# Designing a minibinder for a PadR family regulator

The target is a PadR family transcriptional regulator from the Terrabacteria group.

Target sequence: MSSSGRHYEVGQPKRFLQPCLLLLIAESPAHGYDLLERLAEFGFERDPGGLYRALRAMESDGLVRSEWQISSVGPGRRNYELTGRGHEQLQAWAEGLMESRHVVEAYIQRYTAVEKHLQAAEHQRTGR

Starting binder: PPSREEILGRQYRAAWAEVDELEAEIAEARASGDADPEEEAARERRINILFHRIYRLSYLLGQL

Computed backbone of the complex, before any changes:
Amino acid sequence: MSSSGRHYEVGQPKRFLQPCLLLLIAESPAHGYDLLERLAEFGFERDPGGLYRALRAMESDGLVRSEWQISSVGPGRRNYELTGRGHEQLQAWAEGLMESRHVVEAYIQRYTAVEKHLQAAEHQRTGR
Amino acid sequence: PPSREEILGRQYRAAWAEVDELEAEIAEARASGDADPEEEAARERRINILFHRIYRLSYLLGQL
């Protein structure tokens, strides 16, 4: 796949980084490197500065907490997990996204009907 | 002599400590009304460098 200018901004939720981080941390407590690699699955560029700034803001807001991971084989890393408030925020965003899914589905269904009508109208014009 | 893991771990913790100190300095300057935009920008640039260093150190620690 070339970088020929195919753009993927259309249809992507704005400010999607924090909801994705909440989800990833809820799946498994993790350190920053692991989180950044997993974020790529959602199409995020690898940006350590943005990642750690988001995590620190989320910690300041009480959505996550960080602890030094205990390691029997060497120094631990800073590990993140959700607080109770973080779990509540994750649920609220998931519910909002599920509502948006219904809106997106309705849009697509109605566009498909418009597309069929336009194709039928074009066929009648050219067939004459 | 300290192991590679101990050396990397110390560097990782030191980088985080410097981030925490720089952020506290920014917050203190803002709260006291002494905030200088150029000084804050310099601290933010240093923090960004430290975040990239923390990321690399986290990777290296995971390879041990």
């Amino acid at each position: 796949m070339s970088s020929s200018g195919r753009h993927y901004e259309v249809g992507q939720p704005k400010r999607f980084l924090q909801p994705c981080l909440l989800l990833l941390i809820a799946e498994s407590p993790a350190h920053g490197y692991d989180l950044l690699e997993r974020l790529a699955e959602f199409g995020f560029e690898r940006d350590p500065g943005g990642l750690y700034r988001a995590l620190r803001a989320m910690e300041s807001d009480g959505l996550v907490r960080s602890e030094w991971q205990i390691s029997s084989v060497g120094p631990g890393r800073r590990n993140y997990e959700l607080t109770g408030r973080g779990h509540e925020q994750l649920q609220a965003w998931a519910e909002g996204l599920m509502e948006s899914r219904h809106v997106v589905e309705a849009y697509i269904q109605r566009y498909t009907a418009v597309e069929k009508h336009l194709q039928a109208a074009e066929h009648q014009r050219t067939g004459r | 002599p300290p192991s590679r893991e101990e050396i990397l771990g110390r560097q990782y913790r030191a980088a985080w400590a410097e981030v925490d100190e720089l952020e506290a300095e920014i917050a203190e300057a803002r709260a006291s009304g002494d905030a200088d935009p150029e000084e804050e920008a310099a601290r933010e640039r240093r923090i960004n460098i430290l975040f990239h260093r923390i990321y690399r150190l986290s990777y290296l620690l995971g390879q041990l």

Every structure here, and every gain, loss or tie, is a computational estimate rather than a measurement.

## Binder helix 1 and the target's P75 loop

Problem: In the first step, does G9H reduce the binder's predicted hold on the target?

Solution: No, the modelled hold is about the same. G9 only grazes target P75, while histidine rests against it and hydrogen-bonds to the G76 backbone. The extra contacts bring no clear benefit, so the starting design remains the reference, the best design so far.

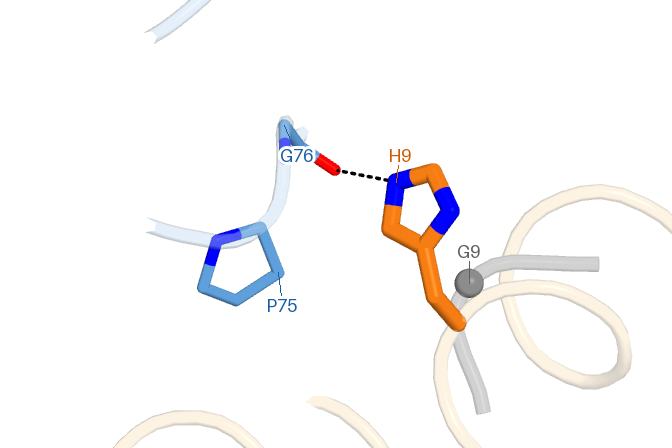
G9H beside target P75 and G76, with the old side chain gray, the new one orange and target residues blue. The close-ups each come from a single predicted structure, whose polar contacts are dashed; a bond that most other predictions lack is treated as absent in the text.

Problem: You need a binder at least as good as the reference. Does R13M clear that bar?

Solution: Yes, it is predicted to surpass it. Methionine keeps arginine's contact with target W68 and adds P75, while binder E5 shifts from P75 to V73. A flexible, nonpolar side chain plausibly suits these two rings. R13M joins the reference.

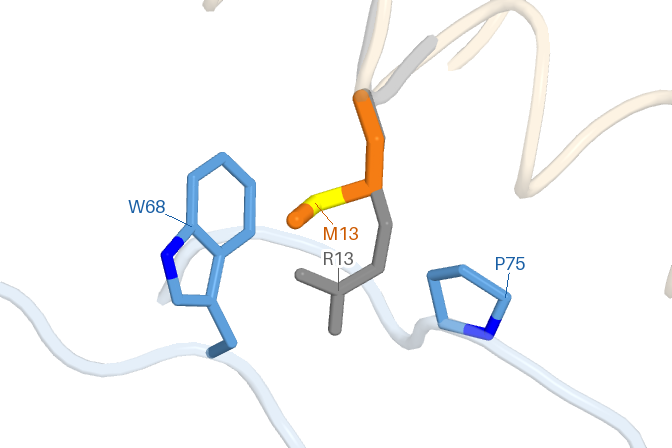
R13M with target W68 and P75.

## Around target R53 and V73

Problem: Is E44N enhancing, neutral or detrimental to predicted affinity?

Solution: Detrimental. E44, on helix 2, forms a salt bridge and a backbone hydrogen bond with target R53. Asparagine makes neither and only brushes R56. Losing a negative charge beside these arginines probably costs affinity.

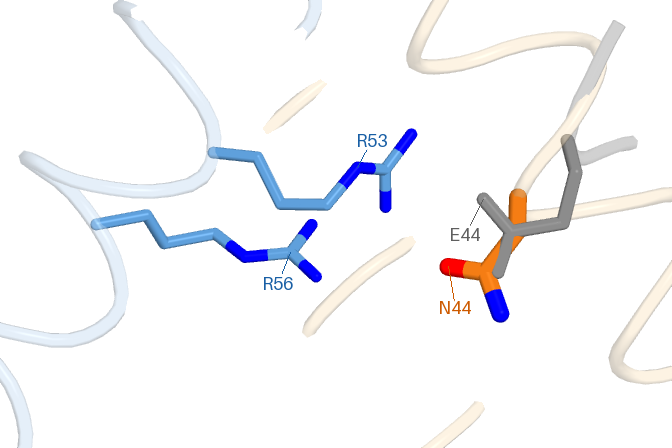
E44N with target R53 and R56.

Problem: Is the variant with V19I and N48L predicted to bind more strongly?

Solution: No, it appears much weaker and cannot be placed reliably on the target. In the reference, V19 lightly touches target R56, and N48 skims G49 and R53. Such faint contacts do not explain the drop, and neither substitution can be singled out.

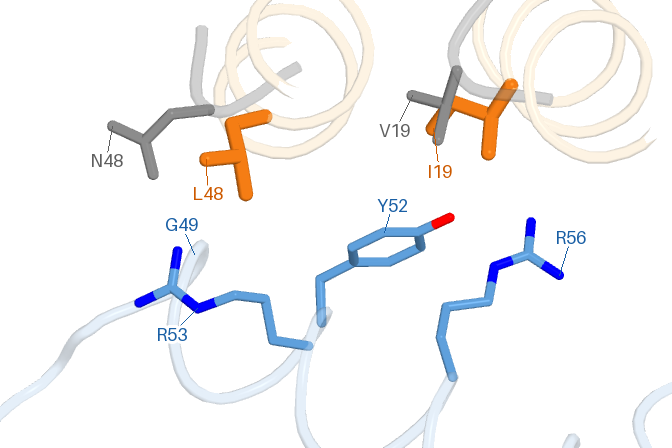
V19I and N48L with target G49, Y52, R53 and R56.

Problem: Does E5N loosen the binder's predicted grip?

Solution: Yes, greatly. E5, early in helix 1, hydrogen-bonds to target S71 and lies against V73. The shorter, neutral asparagine scarcely reaches V73, and binder Y12 and W16 also lose contacts. Glutamate may help seat this end of the helix.

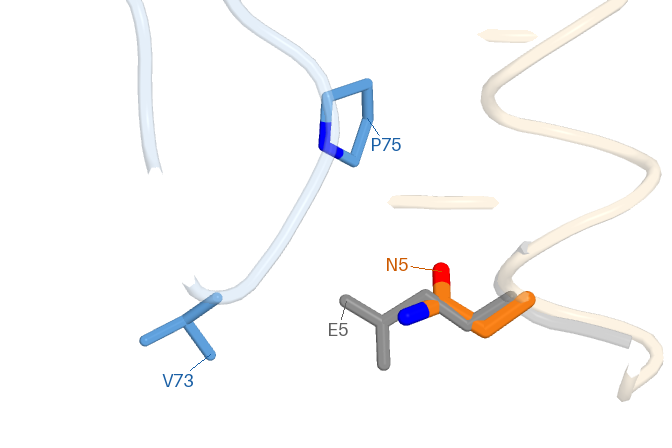
E5N with target V73 and P75, the old binder overlaid on the new pose.

Problem: Does the binder substitution R53Q at least match the reference?

Solution: Yes, it is a predicted tie. Neither arginine nor glutamine at this helix 2 position touches the target consistently, which fits the lack of effect. The reference is unchanged.

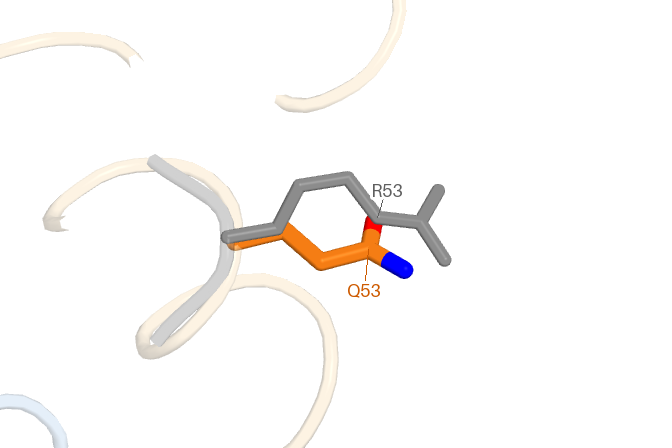
Binder R53Q, with no target residue near enough to draw.

## Binder helix 2 and the surface around target P48 and R56

Problem: Classify the combined effect of R45E and Y55D on computed affinity.

Solution: Enhancing. Y55 packs against target Y33, L36 and P48 and hydrogen-bonds to E37. Aspartate retains only P48 but gains a salt bridge to R46. Position 45 has no lasting contact before or after, though its charge reversal could suit this arginine-rich target. The new bridge is a plausible cause, but neither substitution is tested alone. Both enter the reference.

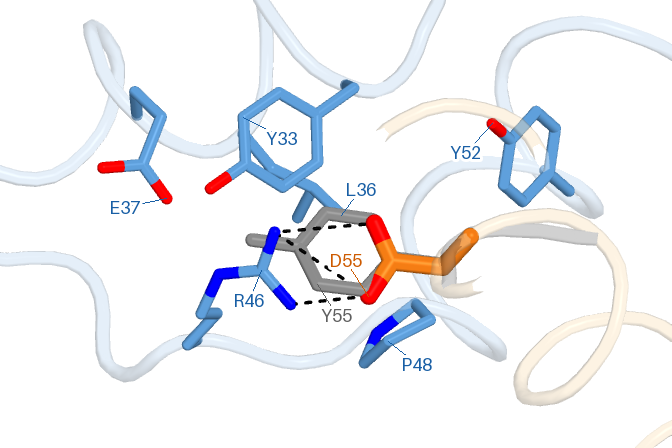
Y55D with target Y33, L36, E37, R46, P48 and Y52.

Problem: Are F51N and Y59S together predicted to strengthen binding?

Solution: No, binding appears far weaker, and no trustworthy pose emerges. F51 sits against target G49, Y52, R53 and R56, and Y59 against Y33. Replacing both rings with small polar groups probably removes important packing, in unknown shares.

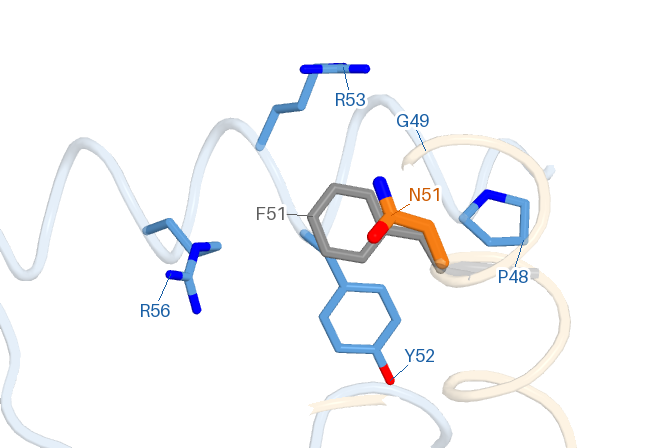
F51N with target P48, G49, Y52, R53 and R56, the variant overlaid on the earlier design's pose.

Problem: Does combining F51Y with S58R reduce the modelled hold?

Solution: Yes, sharply, leaving the binding mode uncertain. Tyrosine adds a hydroxyl to the closely packed F51 site. S58, whose backbone hydrogen-bonds to target R77, becomes a positive residue beside that arginine. Either could be responsible.

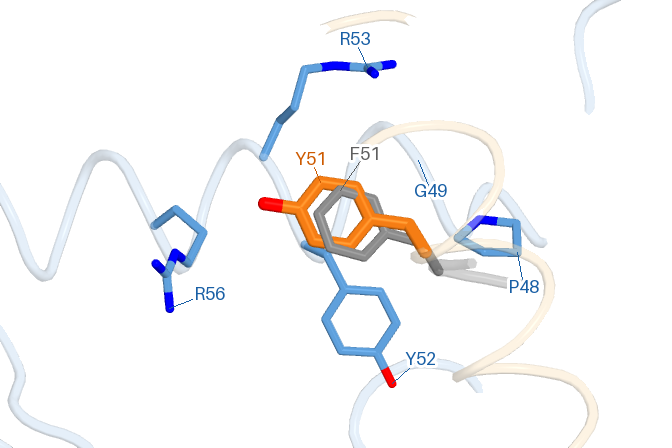
F51Y with target P48, G49, Y52, R53 and R56.

Problem: Is the variant with R10I and D20W at least as good as the reference?

Solution: No, it is predicted to fall far short, with no dependable placement. R10 makes only glancing contact with target P75, whereas D20 forms a salt bridge with R56 that tryptophan cannot make. That loss is the likelier cause, though the pairing prevents a firm assignment.

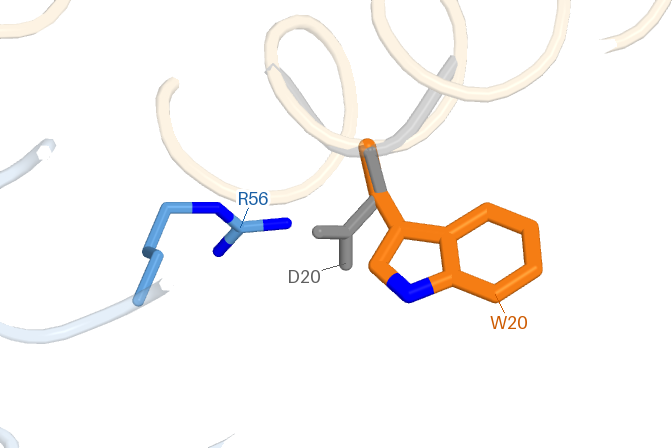
D20W with target R56, the variant overlaid on the earlier design's pose.

Problem: How would you classify the effect of F51L on predicted affinity?

Solution: Strongly detrimental, and the model no longer settles on a convincing complex. This step isolates position 51. Leucine is also hydrophobic, so the site formed by target G49, Y52, R53 and R56 seems to need phenylalanine's broad, flat ring.

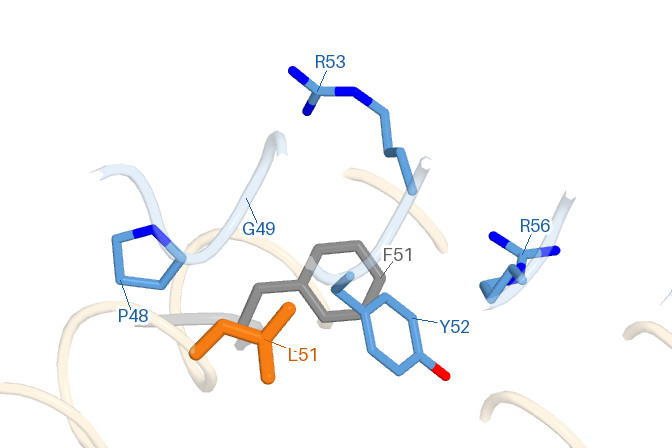
F51L with target P48, G49, Y52, R53 and R56.

## The target's V73 loop, R56 and Y33

Problem: Is the E5G variant predicted to bind more strongly?

Solution: No, it appears weaker. Glycine gives up the hydrogen bond to target S71 and most contact with V73. Both tested replacements thus favor glutamate, although the contacts do not explain why asparagine fares worse than glycine.

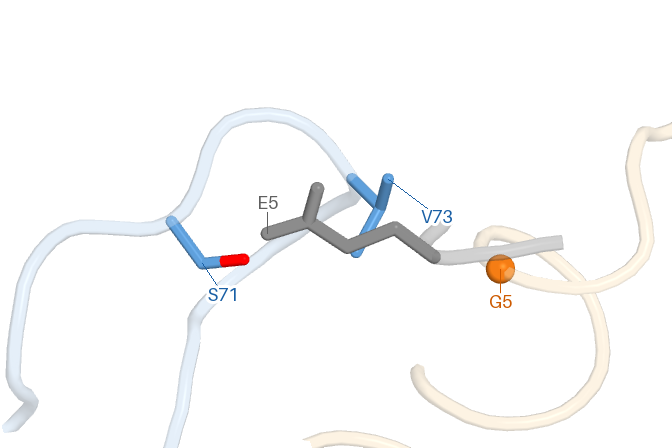
E5G with target S71 and V73.

Problem: Does L61Y weaken the computed hold on the target?

Solution: Yes. L61, late in helix 2, leans on target R77. Tyrosine instead packs against G74 and P75 and hydrogen-bonds to the V73 and G74 backbone. Meanwhile, binder E5 loses S71 and V73, and Y12 loses its hydrogen bond to R78. The larger ring may gain its contacts at helix 1's expense.

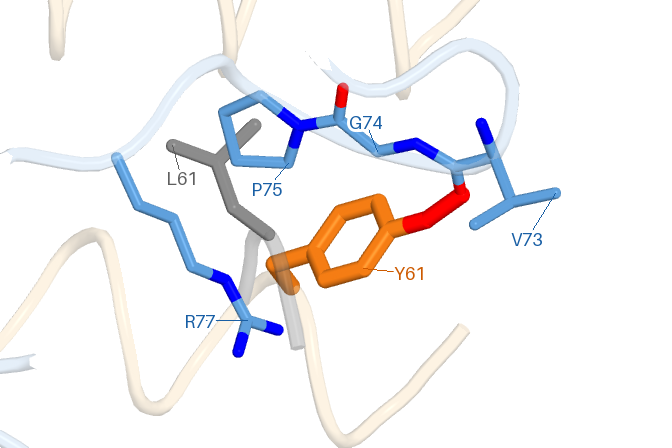
L61Y with target V73, G74, P75 and R77.

Problem: Does E23F meet the standard set by the reference?

Solution: No, it is predicted to fall well below it. Phenylalanine still touches target R56 but cannot replace glutamate's salt bridge, and binder Y12, M13 and W16 each lose a contact. R56 apparently needs charge pairing here as well as packing.

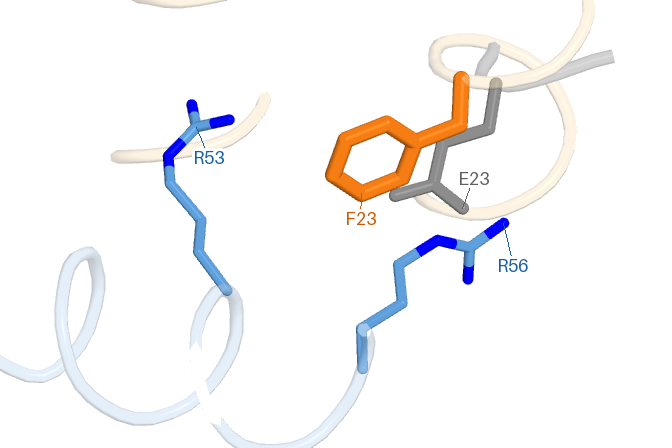
E23F with target R53 and R56.

Problem: Are E6R and D55L together enhancing, neutral or detrimental to modelled affinity?

Solution: Highly detrimental, with no credible bound arrangement. E6 rests on target V73, while D55 pairs with R46 and touches P48. The variant removes two acids and adds an arginine, probably a poor match for a positive surface, but the individual effects are unresolved.

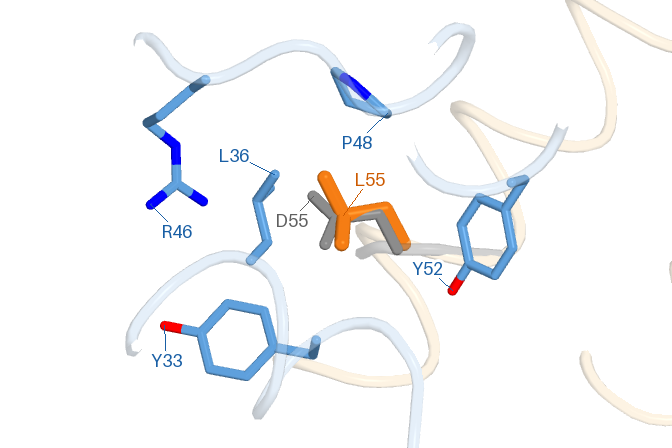
D55L with target Y33, L36, R46, P48 and Y52.

Problem: Is the variant carrying I54S and Y59G expected to bind more tightly?

Solution: No, it appears much weaker. I54 packs against target Y52 and Y59 against Y33, and their small replacements hardly reach either ring. Lost packing is the likely reason, and glycine may also destabilize the helix. The two substitutions cannot be separated.

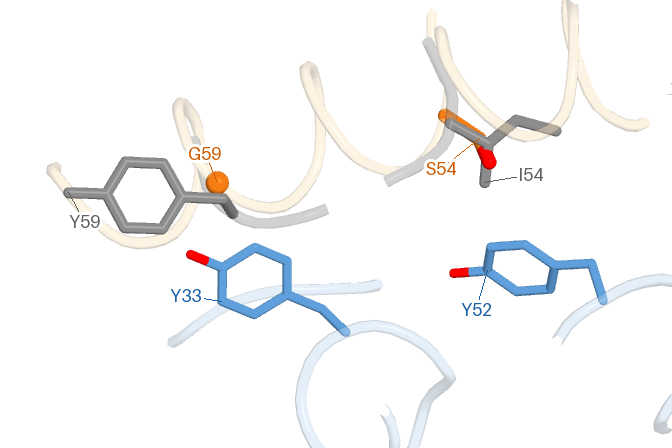
I54S and Y59G with target Y33 and Y52.

Problem: Does D20T reduce the binder's predicted hold?

Solution: Yes, by a wide margin. Threonine loses the salt bridge to target R56 and makes no stable contact in its place. Binder W16 also slips off R56. This single substitution suggests that the acid matters, consistent with the earlier variant containing D20W.

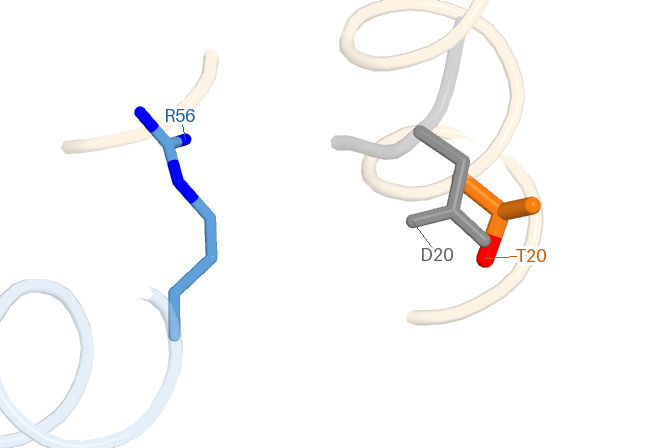
D20T with target R56.

Problem: You need to equal or beat the reference. Does S58E do so?

Solution: Yes, it is predicted to beat it. Glutamate keeps serine's backbone hydrogen bond to target R77, adds hydrogen bonds to Y52 and the G32 and Y33 backbone, and packs against Y33 and R77. Its carboxylate probably suits the exposed backbone NH groups where a target helix begins. The gain comes even though binder E5 loses its bond to S71, and S58E is kept.

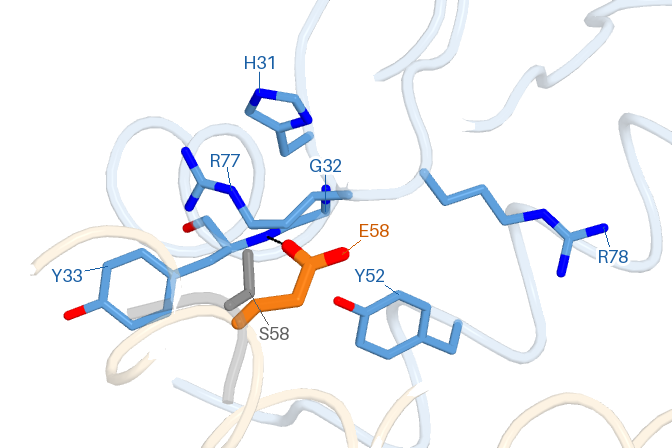
S58E with target H31, G32, Y33, Y52, R77 and R78.

## The whole interface

The best design carries R13M, R45E, Y55D and S58E. It is predicted to bind far better than the starting design, with a confidently modelled interface.

Final binder: PPSREEILGRQYMAAWAEVDELEAEIAEARASGDADPEEEAAREERINILFHRIDRLEYLLGQL

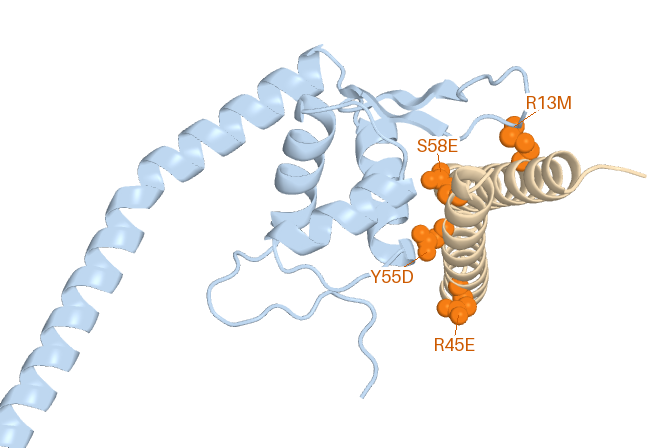
The final complex, with the target pale blue, the binder pale orange and side chains that differ from the start as orange spheres.

The predictions favor a nonpolar core flanked by acids. Binder F51 covers target G49, Y52 and R53, with I54 and Y59 against the target's tyrosines and L61 against P75 and R77. Methionine at 13 suits target W68, which binder Y12 and W16 also contact, though those two are never varied.

Among the acids, D20 and E23 pair with target R56, and E58 reaches the G32 and Y33 backbone. D55 pairs with R46, although its benefit is seen only alongside E45. Glutamate is also preferred at 5 and 44, even though neither is among the final model's main contacts.

The predictions argue against removing these acids, shrinking the core side chains, or placing tyrosine at 61. Extra contacts alone, as at position 9, do not ensure a better design.